Target, a predicted lipoprotein of the COG4315 family from Cytophagales (possibly one domain of it): MGKTLYGFKNDKFNKNNYTNQNAAHDAVWPIYETDQIVVPSTLDKNNFGSITLFGKKQLTYKGWPLYYFDQDGNTRGANKGISFPRAGVWPVVNKDIAAAPQ

Starting design, an 85-residue helical minibinder: MSRRAYRRLRKRARRVVVELLVELLGRRPSRREADRAFRAAMRHLRETLRIQGATYSDVASESSLRAMFRPYLRAMLEEERRAAQ

This is the structural model for those sequences.
């Protein structure tokens, strides 16, 4: 089981509405870049896409731009982001998640 | 949030910022360093809560403030260190 991946409730299909190049802001919920060593094996490979964001490529799943949560660290299975800053703001992305809204 | 609750939040936030600066700098910050970092941290908090559709009440605990401020302060100090080189 790898690191938990999150979506952002205010994102849209293939549209990152969180990351803004403020290093401190971006560091709390870092993007999952497509060149990461770890590939999310629990997700359906046919639903991946990518977006380009400030010169980097962010992996998407069913249109959800994917993020880590800084406080989870490298701890497998940690999911501290489900309740920070409040439940529902950063849902966990699982295989059966509904597609991101257009 | 009530005016009194917000004043309590700001007081807690300032204490958290100072504590984090001690951890990150390895020394006690000057008053000017603490004031500048606190103002910047609160500006960051306001903006990131707006982006996330969250409120001060959502993050008023010490642990939540530390989670919000630590990456911000780390990045801020690293940028300042690079600019001074």
């Amino acid at each position: 089981m790898g690191k938990t991946l999150y979506g952002f409730k205010n994102d849209k299909f293939n549209k990152n509405n969180y990351t803004n190049q403020n290093a401190a802001h971006d560091a709390v919920w870092p993007i999952y870049e497509t060149d990461q060593i770890v590939v999310p094996s629990t997700l359906d490979k046919n639903n991946f896409g990518s977006i380009t964001l400030f010169g980097k490529k962010q992996l998407t799943y069913k249109g959800w731009p994917l993020y880590y949560f800084d406080q989870d660290g490298n701890t497998r299975g940690a999911n501290k982001g489900i309740s920070f800053p409040r439940a529902g703001v950063w849902p966990v992305v699982n295989k059966d998640i509904a597609a991101a809204p257009q | 949030m009530s005016r009194r609750a917000y004043r309590r939040l700001r007081k807690r936030a300032r204490r958290v910022v100072v504590e984090l600066l001690v951890e990150l700098l390895g020394r006690r910050p000057s008053r000017r360093e603490a004031d500048r970092a606190f103002r910047a941290a609160m500006r960051h908090l306001r903006e990131t809560l707006r982006i996330q559709g969250a409120t001060y009440s959502d993050v008023a605990s010490e642990s939540s403030l530390r989670a919000m401020f630590r990456p911000y302060l780390r990045a801020m100090l690293e940028e300042e260190r690079r600019a001074a080189q």

The site on the target combined loop residues, including Phe8, Tyr18, Phe84, Pro85, Arg86 and Trp90, with helical ones, including Ala24, His25 and Val28. The binder faced it with helices 2 to 4 and the loop after helix 2. Structures and outcomes alike came from comparing predicted complexes, and nothing was measured. Each design added swaps to the incumbent, the best binder so far.

## Design 1: V59R/P71I

Binder Val59 rested on target Pro85, and binder Pro71 on target Val28. The variant's predicted engagement with the target faded. Ile71 reached more of the target (Ala24, Ala27, Val28 and Asp70), but Arg59 found no steady partner. Losing the nonpolar contact at 59 may have outweighed that extra packing.

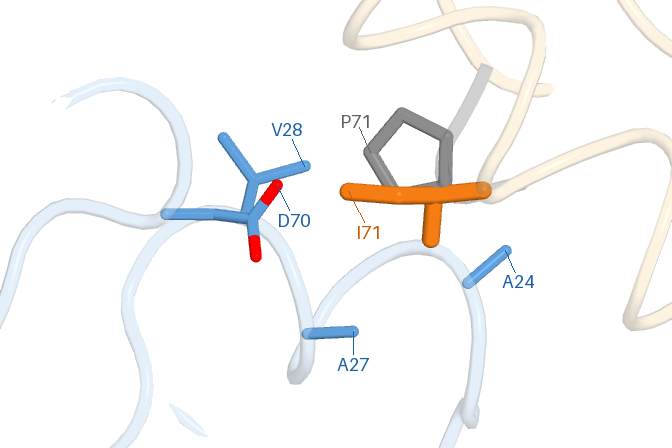
P71I beside target Ala24, Ala27, Val28 and Asp70, with the old side chain gray, the new one orange and target residues blue. In every panel, a dashed line is a polar contact in that particular model; the text goes by what most predictions agree on, which may be fewer bonds.

## Design 2: T48V/Q52V

Binder Thr48 hydrogen-bonded to target His25, while binder Gln52 lay against target Phe8, Tyr18, Pro85 and Trp90, hydrogen-bonding to the last. With both valines in place, the modelled target was engaged far worse than by the incumbent. Both hydrogen bonds vanished, and Val52 met only target Phe8 and Val89. Valine was probably too short to fill this aromatic pocket.

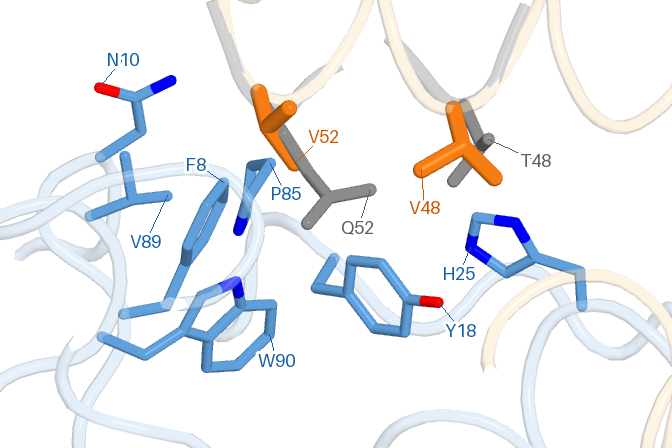
Q52V and T48V with target Phe8, Tyr18, His25, Val89 and Trp90.

## Design 3: Q52E/V59E/M68Q

Binder Gln52 occupied the aromatic pocket, and binder Val59 and Met68 covered target Pro85 and Phe84, respectively. Introducing these swaps sharply decreased predicted affinity. No reliable complex emerged, so contacts could not be read. Polar side chains at 59 and 68 plausibly suited the two nonpolar rings poorly, but the three effects were inseparable.

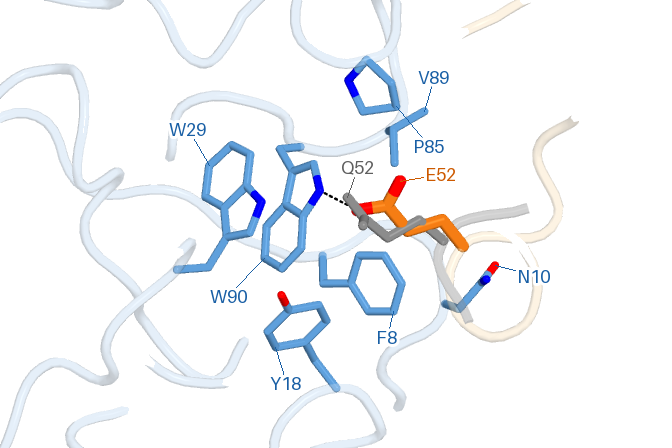
Q52E among target Phe8, Tyr18, Trp29, Pro85 and Trp90.

## Design 4: D58A/Y72L

Binder Asp58 formed a salt bridge with target Arg86, and binder Tyr72 touched target Ala24. Built into the incumbent, the pair loosened predicted binding. Leu72 kept its contact, although binder Ala75 slipped off target Ala24, and Ala58 only grazed target Pro85. The missing salt bridge was the likelier cause.

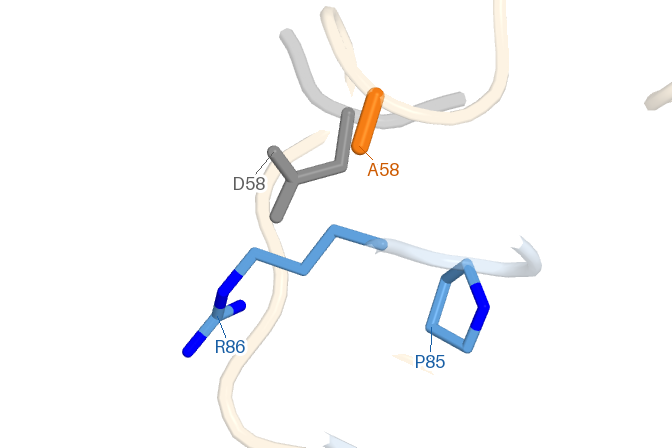
D58A beside target Pro85 and Arg86.

## Design 5: I51V/G53L

Binder Ile51 sat against target Phe8, Tyr18 and His25. Its backbone hydrogen-bonded to target Asn10, and that of binder Gly53 to target Arg86. The computed result was a regression from the incumbent. Both backbone bonds survived, but Val51 no longer reached target Phe8. Thinner packing may have been the cost, or leucine may have strained a turn suited to glycine.

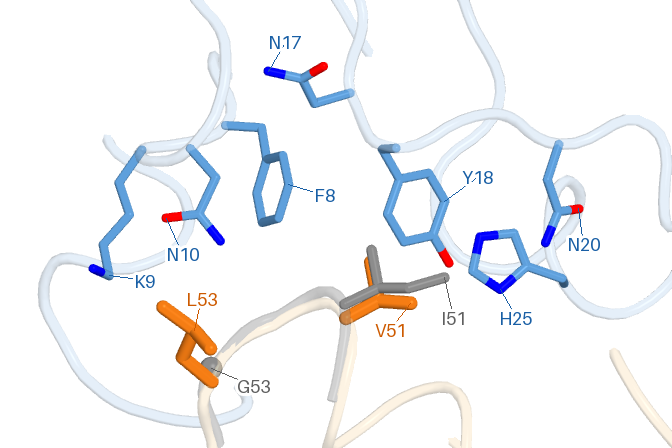
I51V and G53L with target Phe8, Asn10, Tyr18 and His25.

## Design 6: G53A/M68K

Binder Gly53 supplied the backbone bond to target Arg86, and binder Met68 leaned on target Phe84. Predicted engagement fell steeply, and the binder could not be placed with confidence. Lysine may have brought a charge to a surface better covered by a hydrophobic side chain, and alanine may have restricted the loop.

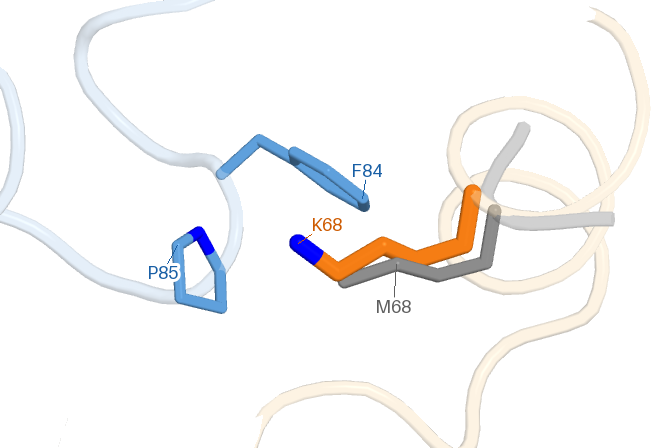
M68K next to target Phe84 and Pro85.

## Design 7: A37Y/P71L

Binder Ala37, in helix 2, had no steady target contact, and binder Pro71 touched target Val28. With these swaps, the modelled target was engaged far better, and this design became the incumbent. Leu71 spread over target Ala27, Val28 and Asp70, while binder Gln52 gained target Val89 and binder Val59 gained target Phe84. Tyr37 stayed off the interface. Broader packing may have helped, but so might an indirect effect of tyrosine on the binder's fold.

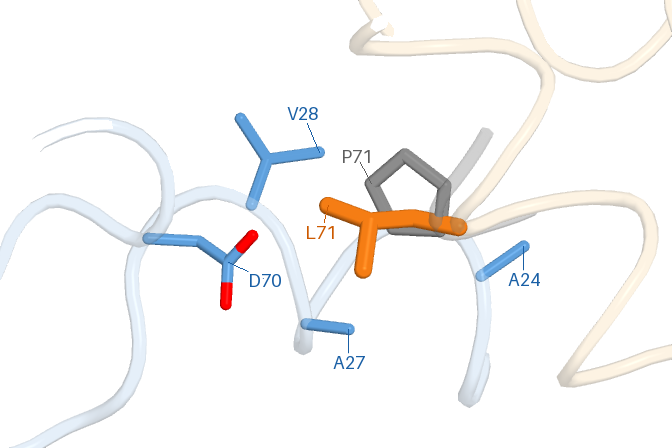
P71L with target Ala24, Ala27, Val28 and Asp70.

## Design 8: I51Q/D58R

Binder Ile51 now rested on target Tyr18 and His25, and binder Asp58 touched target Pro85 while pairing with target Arg86. Introducing the swaps greatly decreased predicted affinity, leaving no dependable placement. Arg58 presumably faced a like charge, and Gln51 offered a polar amide where the rings had met a nonpolar side chain.

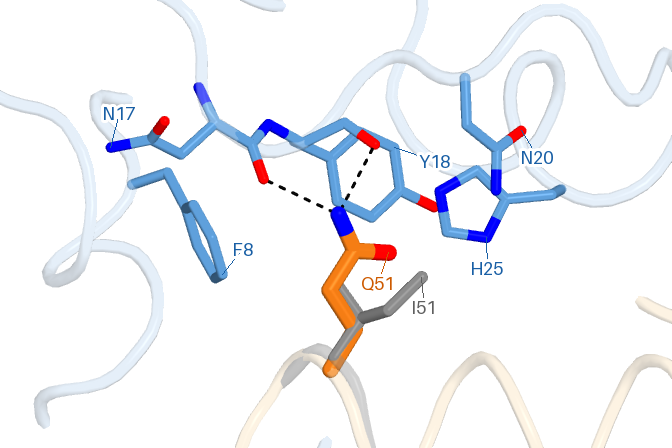
I51Q near target Phe8, Tyr18 and His25.

## Design 9: T48S/Q52E/L71P

Binder Thr48 bonded to target His25, binder Gln52 to target Trp90, and binder Leu71 covered target Ala27, Val28 and Asp70. Together the swaps tightened predicted binding, giving a new incumbent that retained Tyr37.

Glu52 kept the pocket packing and hydrogen-bonded to both target Trp29 and Trp90. A carboxylate can accept bonds from two indole NH groups, a plausible source of the gain. Ser48 only brushed target His25, while binder Ser64 and Ala67 gained target Phe84. The restored Pro71 held the same partners as leucine, suggesting that leucine was not needed for that packing.

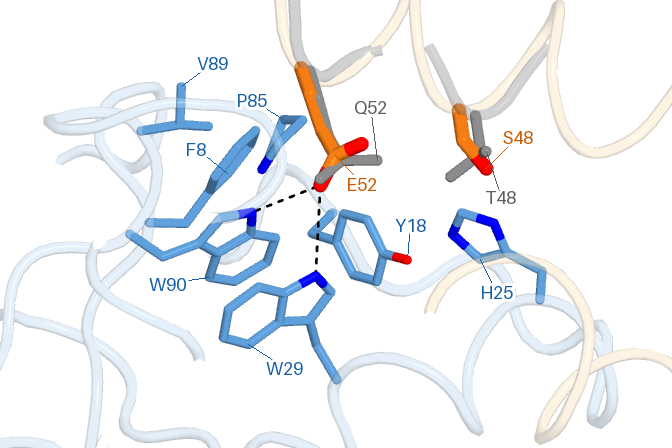
Q52E and T48S with target Tyr18, His25, Trp29 and Trp90.

## Design 10: Y6L/E52Q

Binder Tyr6, in helix 1, had no steady target contact, while binder Glu52 bridged the target's two tryptophans. The computed result was essentially no change, so the incumbent stayed. Gln52 lost target Trp29 and Val89, but binder His44 gained a hydrogen bond to target Asn22 and contact with target Ala24. Those gains, or the noncontacting Leu6, may have offset the loss.

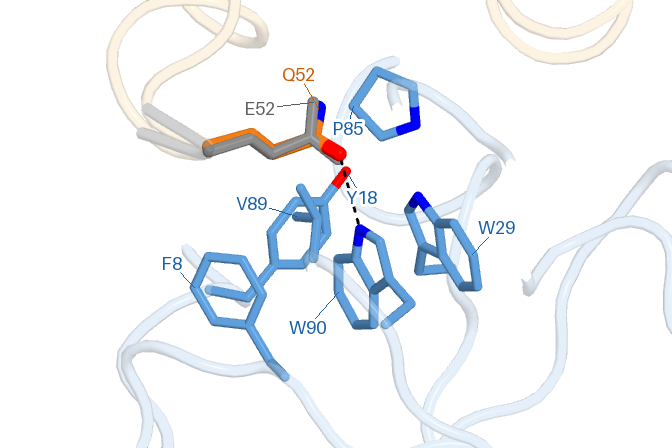
E52Q among target Phe8, Tyr18, Trp29, Val89 and Trp90.

## Design 11: V59E/R74K

Binder Val59 touched target Pro85, and binder Arg74 formed a salt bridge with target Asp70. Predicted engagement dropped sharply, with no trustworthy complex. Lysine preserved the positive charge, so suspicion fell more on Glu59, a charge beside a nonpolar ring that had also featured in design 3.

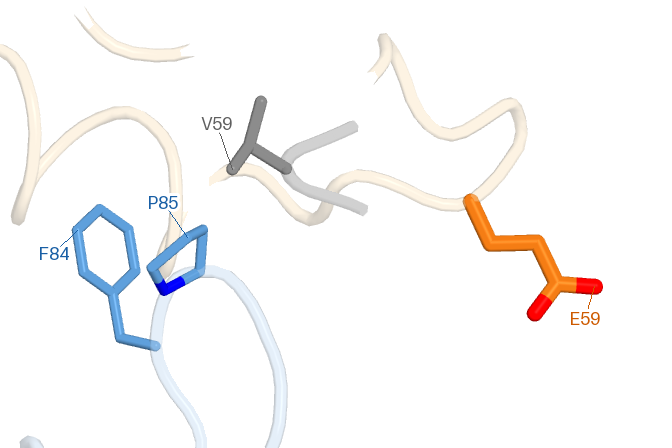
V59E, laid onto the incumbent's pose, beside target Phe84 and Pro85.

## Design 12: I51S/P71Y

Binder Ile51 contacted target Phe8 and Tyr18, and binder Pro71 lay on target Ala27, Val28 and Asp70. With both swaps in place, the modelled target was engaged far worse, and the binder's position was uncertain. Serine probably left the aromatic rings uncovered, while tyrosine may have been too bulky against the target helix.

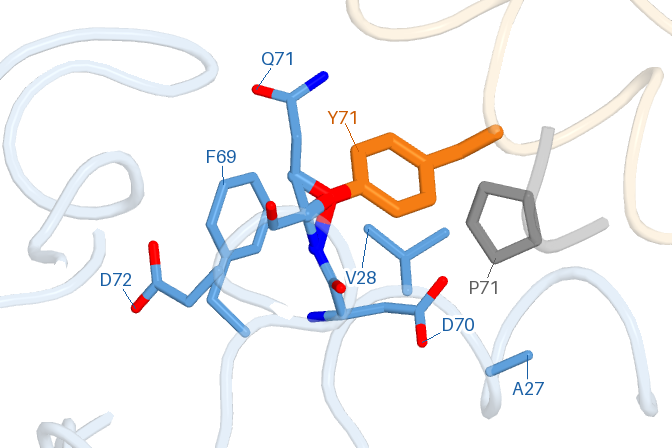
P71Y near target Ala27, Val28, Asp70 and Gln71.

## Design 13: G53L/A54E

In the binder's loop, Gly53 bonded through its backbone to target Arg86, and Ala54 touched target Pro85. Introducing the pair greatly decreased predicted affinity, and no convincing complex formed. Leu53 had kept its backbone bond in design 5, so a charge at 54 against the target's proline may have added to any loop strain.

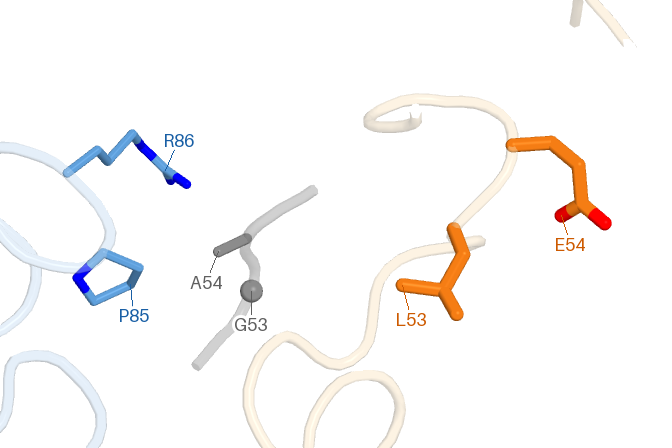
A54E and G53L, laid onto the incumbent's pose, with target Pro85 and Arg86.

## Design 14: D58S/P71L

Binder Asp58 paired with target Arg86, and binder Pro71 covered target Ala27, Val28 and Asp70. Built into the incumbent, these swaps loosened predicted binding considerably. Leu71 kept proline's partners, but Ser58 touched only target Pro85. The bridge from binder Arg74 to target Asp70 also disappeared, as did the contacts of binder Ser64 and Ala67 with target Phe84. Losing both salt bridges probably accounted for much of the drop.

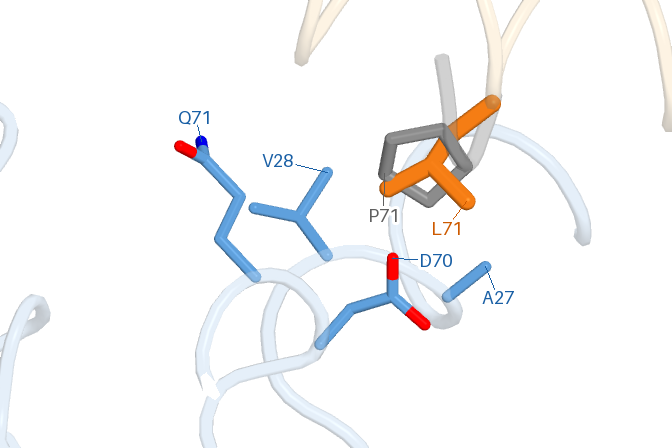
P71L against target Ala27, Val28, Asp70 and Gln71.

## Design 15: H44F/E52F/S64G

Binder His44 skimmed target His25 and Val28, binder Glu52 bonded to target Trp29 and Trp90, and binder Ser64 touched target Phe84. The computed result was about level with the incumbent, which stayed. Phe44 packed against target Ala24, His25 and Val28, Phe52 met target Tyr18, Pro85, Val89 and Trp90, and Gly64 hardly reached the target. Aromatic packing apparently compensated for the lost hydrogen bonds.

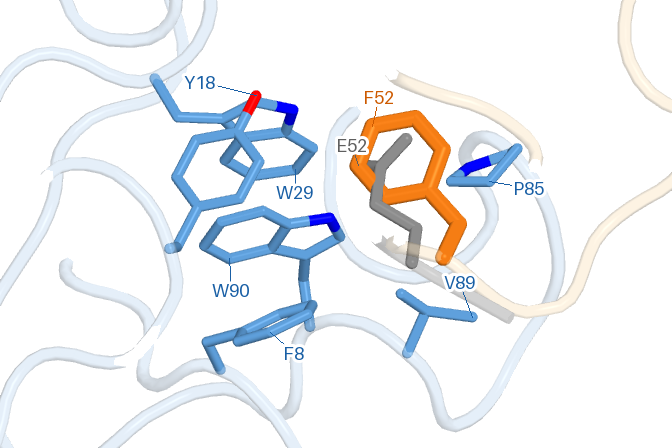
E52F among target Tyr18, Trp29, Pro85, Val89 and Trp90.

## Design 16: D58S/P71R/Y72M

Binder Asp58 held target Arg86, binder Pro71 lay on target Ala27, Val28 and Asp70, and binder Tyr72 touched target Ala24. Predicted engagement weakened greatly. Met72 kept its contact. Arg71 bridged to target Asp70 but left target Val28, and binder Arg74 lost its own bridge to that aspartate. The new pairing therefore seemed merely to replace an old one, while Ser58 again gave up target Arg86.

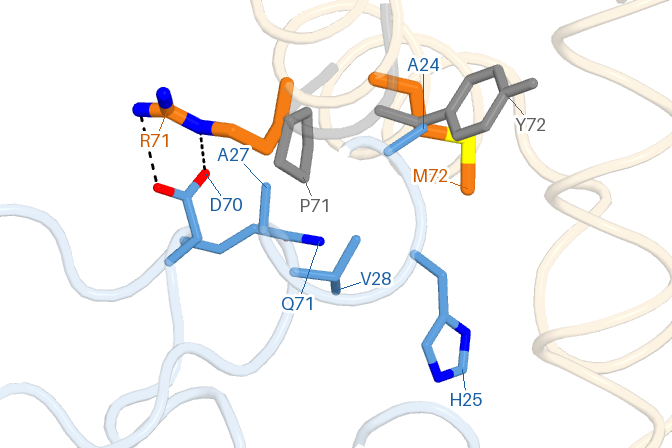
P71R and Y72M with target Ala24, Ala27, Val28 and Asp70.

## Design 17: Y6L/A40E

Neither binder Tyr6 nor binder Ala40 touched the target steadily. With these swaps, the modelled target was engaged better, and the design became the incumbent. Both new residues stayed off the interface, yet binder His44 gained target Ala24 and a hydrogen bond to target Asn22, and binder Ser48 bonded to target His25. Helix 2 may have settled differently, though the contacts did not reveal why.

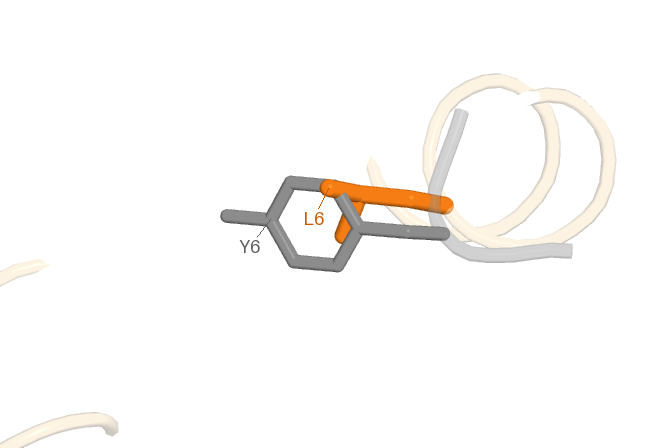
Y6L, with no target residue close enough to be drawn.

## Design 18: E40R/H44F/E79Q

Binder Glu40 and Glu79 had no steady target partners, while binder His44 bonded to target Asn22 and touched target Ala24. Introducing the three swaps decreased predicted affinity. Phe44 met target His25 and Val28, Arg40 remained out of contact, and Gln79 only skimmed the target. The bonds to target Asn22 and His25 were lost, and binder Glu52 left target Tyr18. Phenylalanine may have cost more here than in design 15 because His44 now had a hydrogen bond to lose, though the charge changes could also have mattered.

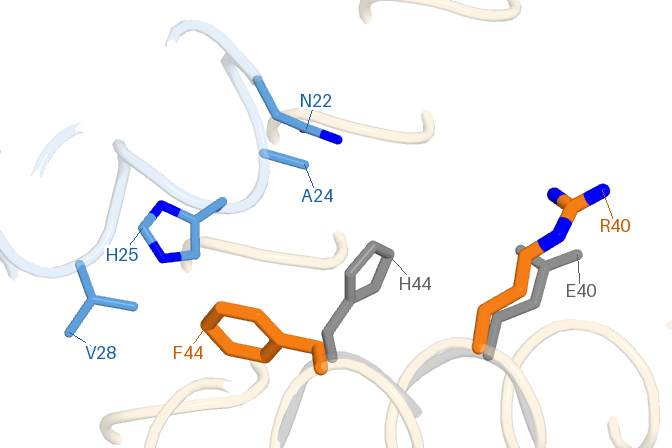
H44F and E40R with target Asn22, Ala24, His25 and Val28.

## Overall result

Design 17 was the best, carrying Y6L/A37Y/A40E/T48S/Q52E. Its interface was confidently modelled, and it was predicted to bind far better than the starting design.

Final sequence: MSRRALRRLRKRARRVVVELLVELLGRRPSRREADRYFREAMRHLRESLRIEGATYSDVASESSLRAMFRPYLRAMLEEERRAAQ

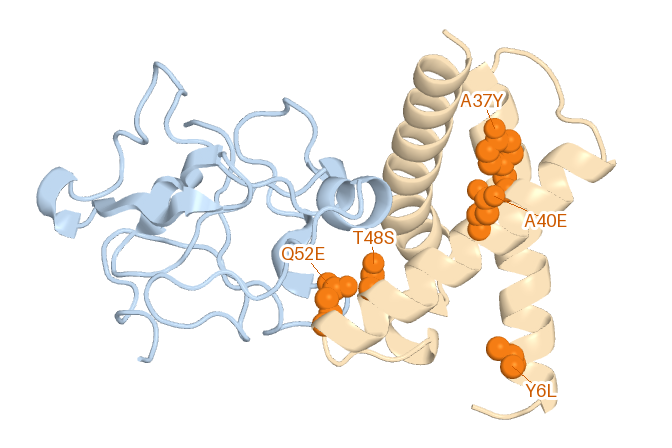
The final complex, with the target pale blue, the binder pale orange and the side chains that differ from the start as orange spheres.

## What the target wanted

Because swaps always came in groups, these preferences are inferences. The predictions favored a side chain at binder position 52 large enough to fill the pocket around target Phe8, Tyr18 and Trp90. Glutamate also bonded to target Trp29, and glutamine and phenylalanine appeared workable, unlike valine. Beside it, they favored nonpolar Ile51 over smaller or polar residues.

Around target Phe84, Pro85 and Arg86, they favored Gly53, a small Ala54, hydrophobic Val59 and Met68, and an acidic Asp58. Every design that removed Asp58, replaced Gly53, or put a charge at 54, 59 or 68 fared worse.

Along the target's helical patch, they favored proline or leucine at binder position 71 over tyrosine or arginine, with binder Arg74 pairing with target Asp70. Binder His44 and Ser48 supplied hydrogen bonds to target Asn22 and His25. Binder Leu6, Tyr37 and Glu40 accompanied predicted gains without steady target contact, and their roles remained unexplained.